Side-chain swaps in a minibinder for a peptidase M15A domain

The target was the peptidase M15A C-terminal domain-containing protein from a Gammaproteobacteria bacterium.

Target sequence: MSERLSKNFTVDELKCPCCGECKMDAGFITILQSIRTDLGVRFSAVKGGGYRCASYNGSTTGAHVEGKAIDPDLPREYYFRFMELGIKHGLTGIGVKNKGGKFQIHGDSADQIDGKRPRPWIWTY

Starting binder sequence: QSEVDKNIEYNMKDFKEVEELYRKDDISAEDRQLLLQVIFLKVLYVLKLKGDEKNLKKLEELKKEFKKVAAELDEKKFKEIKDKGIELLK

Predicted structure:
């Protein structure tokens, strides 16, 4: 039985696939749980879409290394509501990836880093 | 305030990239719909950064039209609704 981070999210869902660590930020988990409750459908993270250790991430910085991010494993029809609810509940970063003709989304509550990481920000890549 | 202005500028830069992605031959109808929704959300974020409550209300009134245009996949209508959204930022 996996340890719980909140009502609907567990360590096993969000841990780093490289090392098994799950240093998720408590404030981010509160935001994530609020989104989940309002969305009304179950979802998890894609592989490596929760916490990432520095080795797995390839850098010591980033929203996933800080435990403040999720790349949700959601059906496509929920992407807009996820992002809208994210803004409502306190996400500061929203990324929409279109590589290889398939979209994936990213959400985070990372802080502004002047000159390096604008927040709030919605981007495509 | 200077950082707020920089963040507005960052969010403004990506509109052209979203439009370019919309036109790609290999993008699905559902993904074109998502890109128009990204336009809506970018306008929303910029208006929130500006604290522009009047235009936030106007944007909410356009939400139904954004959804309708996203479903229709018409490039002319896409440009028209995108421009309506961007006009709220001026």
């Amino acid at each position: 039985m996996s340890e719980r981070l909140s009502k609907n999210f567990t360590v096993d869902e969000l841990k780093c696939p490289c090392c098994g660590e799950c240093k998720m930020d408590a404030g981010f988990i509160t935001i994530l749980q609020s989104i989940r409750t309002d969305l009304g459908v179950r979802f998890s993270a894609v592989k490596g879409g929760g916490y990432r250790c520095a080795s797995y991430n390839g850098s010591t910085t980033g929203a996933h290394v800080e435990g403040k991010a999720i790349d949700p494993d959601l059906p496509r029809e929920y992407y807009f509501r996820f992002m809208e609810l994210g803004i409502k509940h306190g996400l500061t970063g929203i990324g929409v990836k279109n590589k290889g003709g398939k979209f994936q989304i990213h959400g985070d509550s990372a802080d502004q880093i002047d000159g390096k990481r604008p927040r709030p920000w919605i981007w495509t890549y | 305030q200077s950082e707020v202005d920089k963040n507005i500028e960052y969010n403004m830069k990506d509109f052209k990239e979203v439009e370019e992605l919309y036109r790609k031959d290999d993008i699905s109808a559902e993904d074109r719909q998502l890109l128009l929704q990204v336009i809506f959300l970018k306008v929303l974020y910029v208006l929130k950064l500006k604290g522009d409550e009047k235009n936030l209300k106007k944007l909410e009134e356009l939400k139904k039209e954004f959804k309708k245009v996203a479903a229709e996949l018409d490039e002319k209508k896409f440009k028209e609704i995108k421009d309506k959204g961007i006009e709220l930022l001026k």

Every structure and effect reported here came from computation, not measurement.

Trial 1 put leucine in place of Gln37 and tryptophan in place of Phe40, both in the binder's second helix. The predicted effect was strongly negative. Both original residues had rested against target Phe80, but the variant could not be placed reliably, and the starting design remained the incumbent.

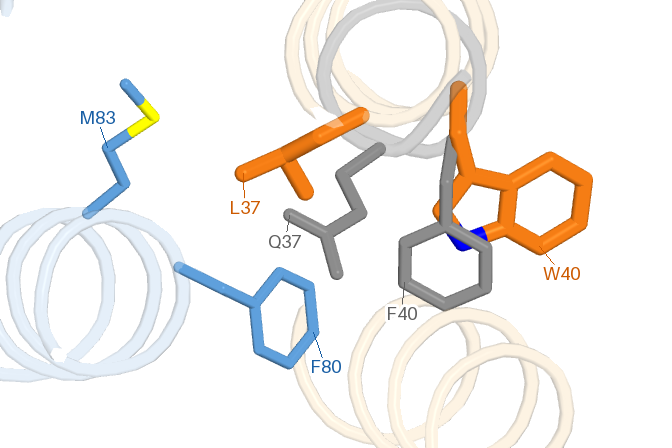
Leu37 and Trp40 near target Phe80 and Met83, with old side chains gray, new ones orange and target residues blue. These views use one predicted model apiece and draw its polar contacts as dashes; a bond that most other predictions lack is treated as absent in the text.

Trial 2, with threonine in place of both loop residue Ile27 and second-helix Lys42, was predicted to be neutral and was not kept. Thr42 lost lysine's hydrogen bond to the backbone of target Ile122, and Thr27 lost a faint contact with target Asn98. Binder Asp14 gained contact with target Trp123, perhaps compensating.

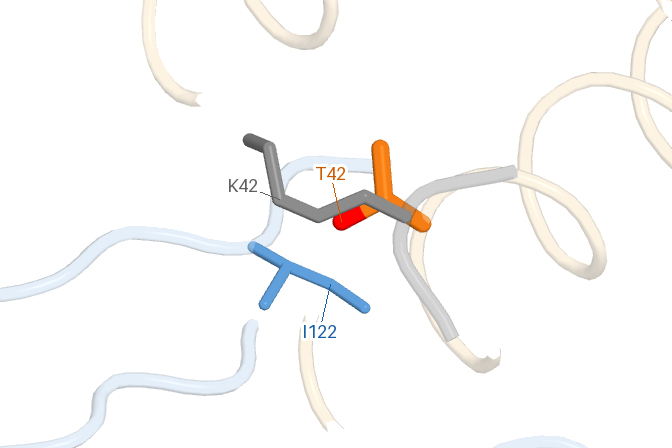
Threonine in place of Lys42, beside target Ile122.

In trial 3, threonine in place of first-helix Glu17 and glycine in place of second-helix Asp31 gave a large predicted loss. No dependable complex emerged. Glycine could not supply aspartate's salt bridge to target Arg76 or its packing against target Phe103, and may also have loosened the helix.

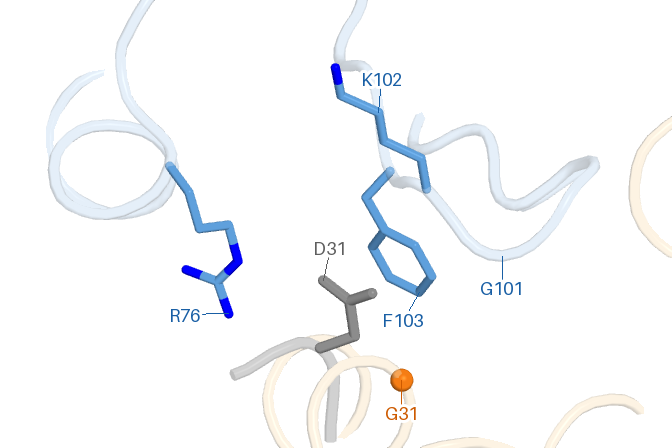
Glycine in place of Asp31, overlaid on the earlier pose near target Arg76 and Phe103.

Trial 4 tested aspartate in place of Glu17 alone. Predicted affinity was essentially unchanged, and the incumbent stayed. Either acid only grazed target Thr124, so side-chain length seemed to matter little here.

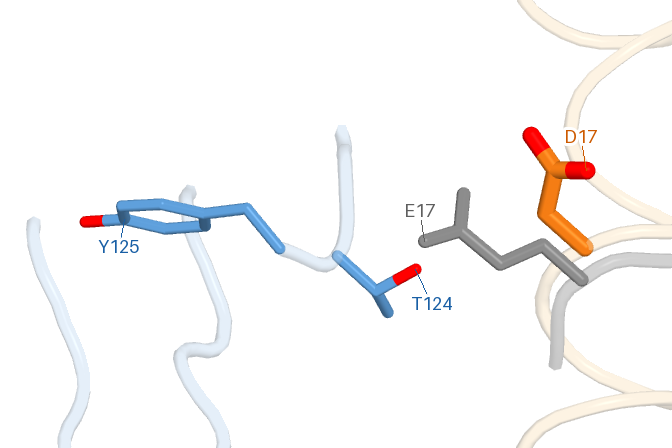
Aspartate in place of Glu17, near target Thr124 and Tyr125.

Trial 5 introduced valine in place of Leu34 and glutamate in place of Gln37, along the second helix. The pair was predicted to stabilize the complex and became the incumbent. Glu37 kept its contact with target Phe80 and formed a salt bridge to target Arg76, while binder Asp31 lost its own. Val34 still met target Phe103 but exchanged target Tyr79 for Arg76. Position 37 may have been the better place for an acid, though neither swap was tested alone.

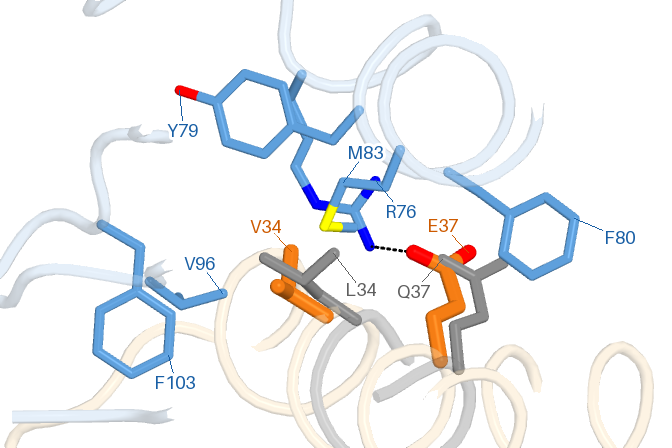
Val34 and Glu37 among target Arg76, Tyr79, Phe80 and Phe103.

With tryptophan in place of second-helix Gln33 and threonine in place of third-helix Lys63, trial 6 showed a predicted loss. Trp33 gave up a hydrogen bond to target Arg76. Thr63 still lay against target Phe80 but could not form lysine's salt bridge to target Glu84. Either missing polar interaction could have contributed.

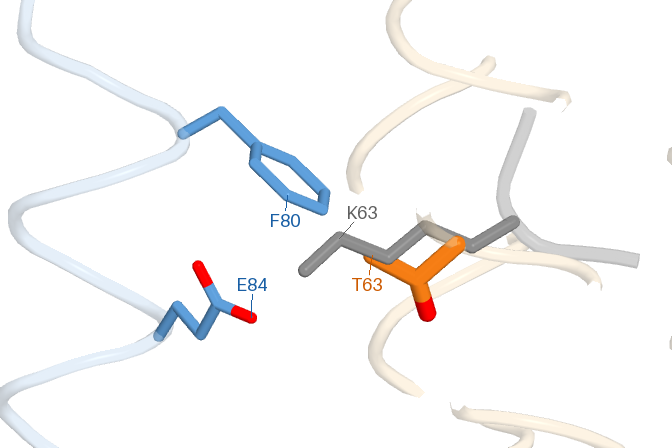
Threonine in place of Lys63, beside target Phe80 and Glu84.

Trial 7 placed glutamate in place of Asn7 and histidine in place of Val18, both in the first helix. Predicted affinity decreased. Asn7 had hydrogen-bonded to the backbone of target Arg119 and leaned on target Pro120, whereas glutamate, whose charged side chain cannot donate a hydrogen bond, only brushed them. His18 remained peripheral, and binder Val38 lost contact with target Val96.

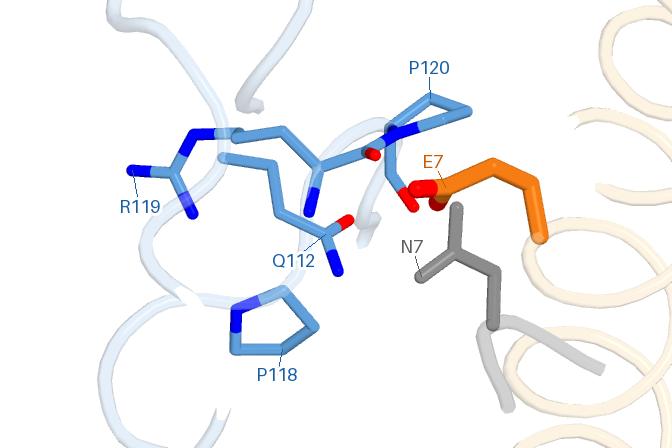
Glutamate in place of Asn7, near target Gln112, Arg119 and Pro120.

For trial 8, glycine in place of Val18 and methionine in place of second-helix Leu35, the predicted effect was neutral, and neither was retained. Gly18 shed only a marginal contact with target Thr124. Met35 moved from target Phe103 onto Thr124, apparently an even trade.

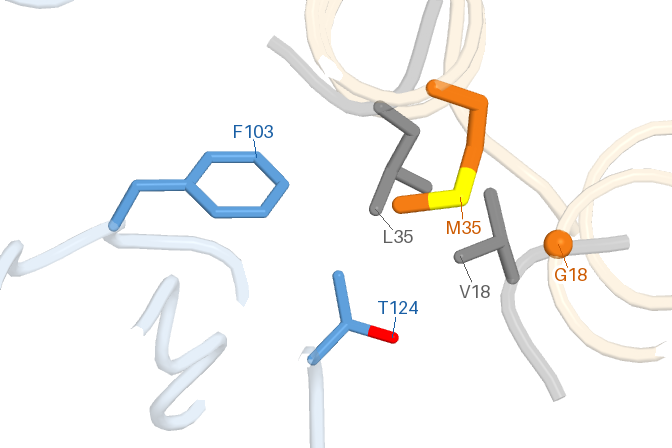
Met35 and Gly18 with target Phe103 and Thr124.

Threonine in place of Asp31 and tyrosine in place of Val34, in trial 9, were predicted to be deleterious. Tyr34 added contacts with target Val96 and Asn98 and a hydrogen bond to the backbone of target Gln104, while Thr31 largely withdrew from target Phe103. The richer contacts at 34 did not explain the outcome.

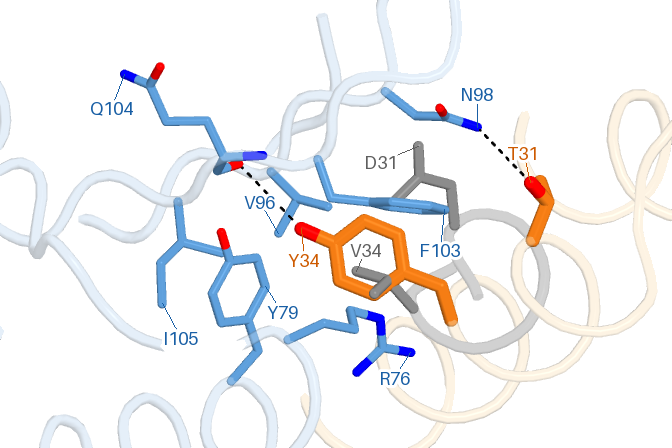
Tyr34 and Thr31 near target Val96, Asn98, Phe103 and Gln104.

Trial 10 combined tyrosine in place of Asn11 with lysine in place of Glu17, in the first helix, for a large predicted loss. Asn11's hydrogen bond to the backbone of target Ile122 disappeared, as did binder Asp14's bond to target Trp121. Lys17 only skimmed the target. The ring at 11 may have been too bulky for a spot suited to a small amide.

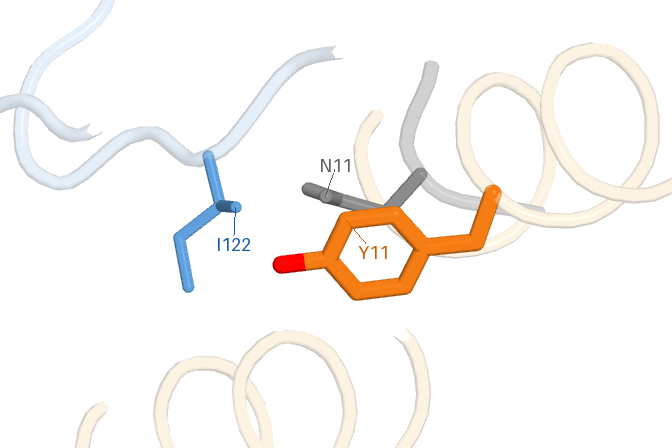
Tyrosine in place of Asn11 beside target Ile122, with the old binder overlaid on the new pose.

In trial 11, the second helix received tyrosine in place of Leu35 and leucine in place of Tyr45. Predicted affinity increased, making this the incumbent. Tyr35 kept target Phe103, reached target Thr124 and hydrogen-bonded to target Asn98, a setting suited to a ring with a polar tip. Leu45 gave up target Ile87 and a bond to the backbone of target Leu91, but nestled against target Pro120, Trp121 and Ile122. The credit could not be divided.

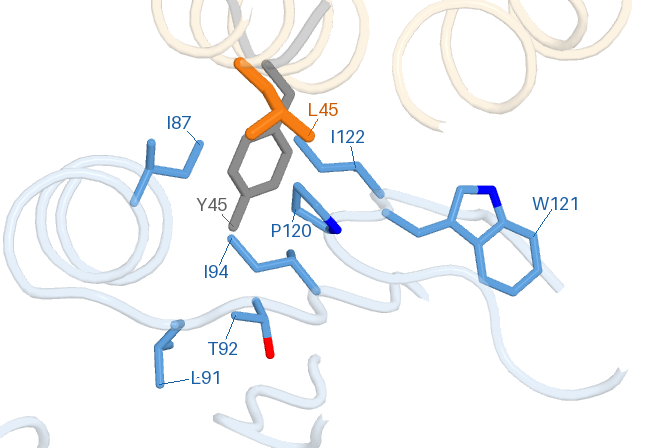
Leucine in place of Tyr45, among target Ile87, Leu91, Pro120, Trp121 and Ile122.

Trial 12, asparagine in place of Asp31 and aspartate in place of second-helix Leu41, was predicted to destabilize the complex severely. Its binding position was uncertain. Leu41 had sat against target Phe80, Met83, Glu84 and Ile87, and burying an acid in this mostly oily patch, beside another acid, was probably costly.

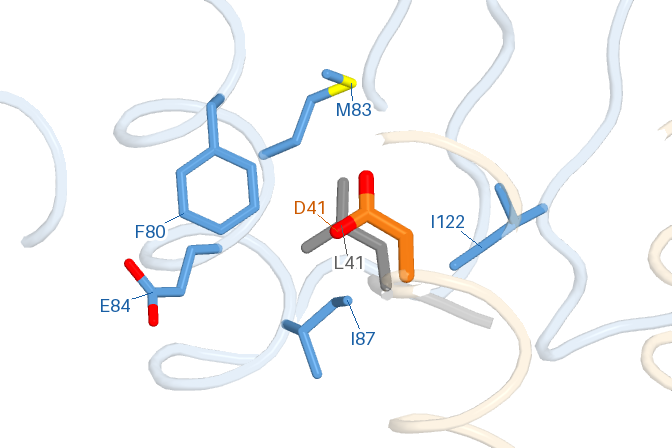
Aspartate in place of Leu41, overlaid on the earlier pose by target Phe80, Met83, Glu84 and Ile87.

The predicted effect of trial 13, tryptophan in place of Asp31 and asparagine in place of Val34, was strongly negative. Both original residues had contacted target Phe103, and no credible arrangement was found without them. Crowding at 31 or added polarity at 34 could have been responsible.

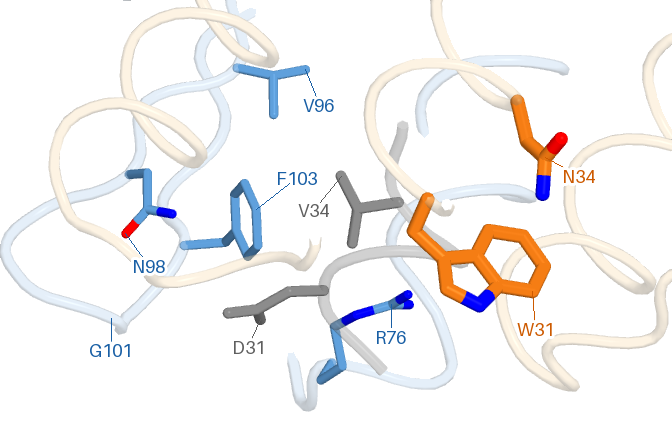
Asn34 and Trp31, overlaid on the earlier pose near target Arg76, Asn98 and Phe103.

Trial 14 used tyrosine in place of Gln33 and glutamate in place of Leu41. Predicted affinity fell sharply, with no reliable placement. Gln33 had been only loosely touching target Arg76, so suspicion fell on the charge at 41, as in trial 12.

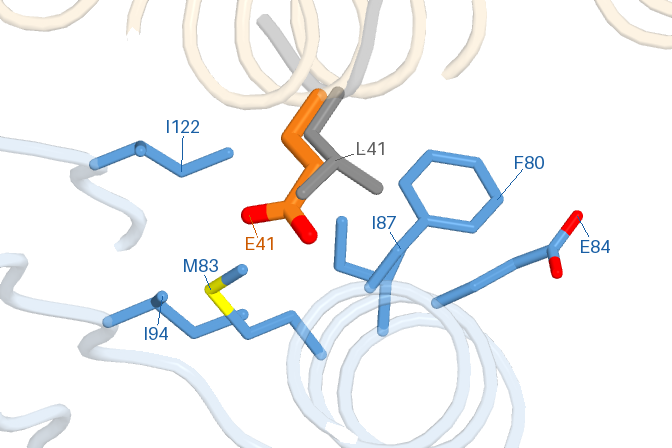
Glutamate in place of Leu41, overlaid on the earlier pose by target Phe80, Met83, Glu84 and Ile87.

Phenylalanine in place of Glu37 and leucine in place of Phe40 gave trial 15 a large predicted loss. Leu40 stayed on target Phe80. Phe37 lost the salt bridge to target Arg76 and lodged among target Tyr79, Phe80, Val96, Phe103 and Ile105. The binder shifted, and its Asp31 and Tyr35 left Phe103, suggesting that the new packing came at the expense of the surrounding fit.

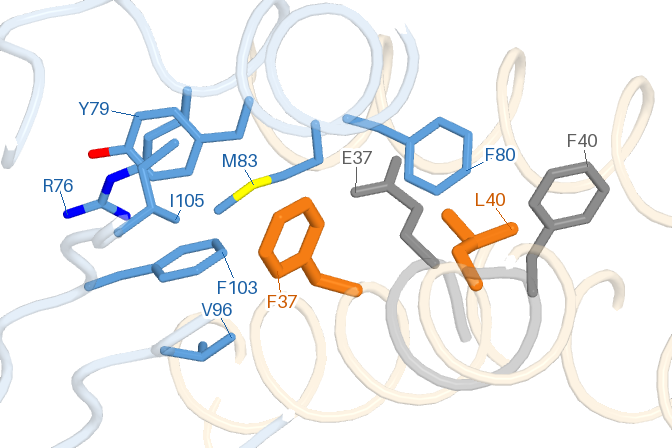
Phe37 and Leu40 near target Arg76, Tyr79, Phe80 and Phe103.

Trial 16 made one swap, alanine in place of Gln33. It was predicted to be beneficial and joined the incumbent. Both residues only grazed target Arg76, and binder Lys48 lost a bond to the backbone of target Ile87, so the contacts offered no explanation. Alanine's preference for helices may have helped.

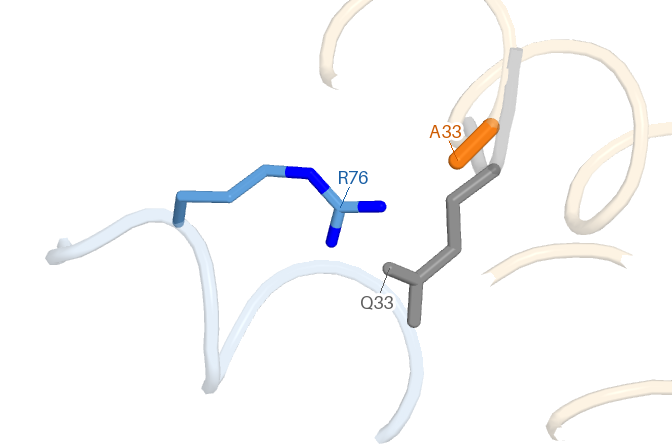
Alanine in place of Gln33, near target Arg76.

In trial 17, phenylalanine in place of Tyr35 and tyrosine in place of Glu37 had a strongly negative predicted effect. The complex was left poorly defined. The swaps removed both the hydroxyl that had bonded to target Asn98 and the charge that had paired with target Arg76.

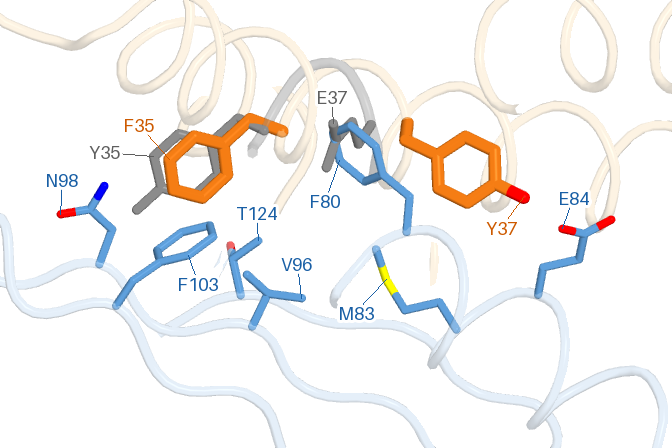
Phe35 and Tyr37 near target Phe80, Asn98, Phe103 and Thr124.

Trial 18 isolated tyrosine in place of Glu37. The predicted loss was again large, with no trustworthy placement. This swap alone could therefore account for trial 17, leaving the value of the Tyr35 hydroxyl unresolved. Since glutamine had been tolerated at 37, ring bulk probably mattered alongside the lost charge.

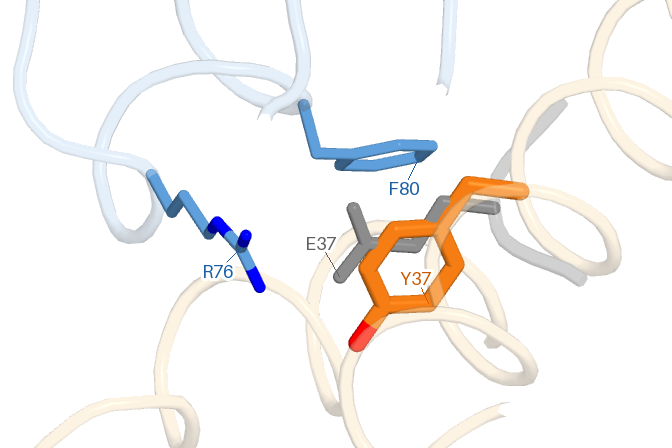
Tyrosine in place of Glu37, beside target Arg76 and Phe80.

Trial 19 set arginine in place of Asn7 and lysine in place of Arg23, both in the first helix. The result was a predicted gain, and both were kept. Arg7 preserved the bond to the backbone of target Arg119 and the contact with target Pro120, while position 23 stayed clear of the target. The contacts did not reveal the source of the gain.

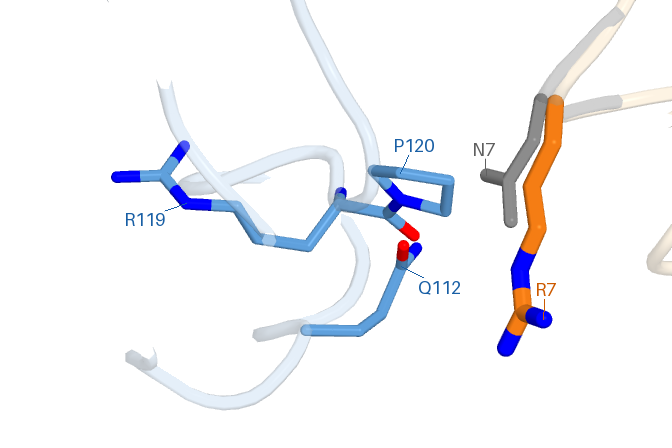
Arginine in place of Asn7, near target Gln112, Arg119 and Pro120.

This design was the best overall, with a confidently modelled interface and a large predicted gain over the start. It carried Arg7, Lys23, Ala33, Val34, Tyr35, Glu37 and Leu45.

Final binder sequence: QSEVDKRIEYNMKDFKEVEELYKKDDISAEDRAVYLEVIFLKVLLVLKLKGDEKNLKKLEELKKEFKKVAAELDEKKFKEIKDKGIELLK

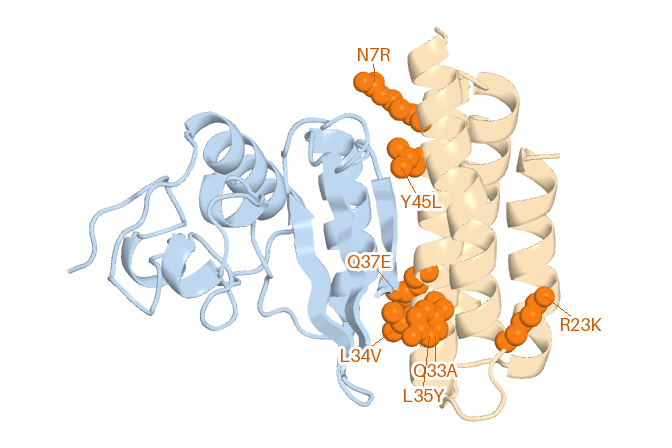
The final complex, target pale blue and binder pale orange, with side chains changed from the start as orange spheres.

The predictions favored a second helix with leucine at 41 against target Phe80, Met83 and Ile87, and glutamate at 37 paired with target Arg76. Around target Phe103 they favored compact Val34 and Tyr35, with Asp31 retained, and near target Pro120 to Ile122 they favored Leu45. The first helix did best with hydrogen-bond donors at 7 and 11, facing the backbone of target Arg119 to Ile122. Alanine suited 33, and Lys63 supplied a countercharge for target Glu84. Positions 17, 18 and 42 tolerated some change.

The clearest things to avoid were a large hydrophobic or aromatic residue at 37 and an acid at 41. An acid at 7, a ring at 11, 33 or 34, and replacements for Asp31 or Phe40 also accompanied predicted losses, though always alongside another swap.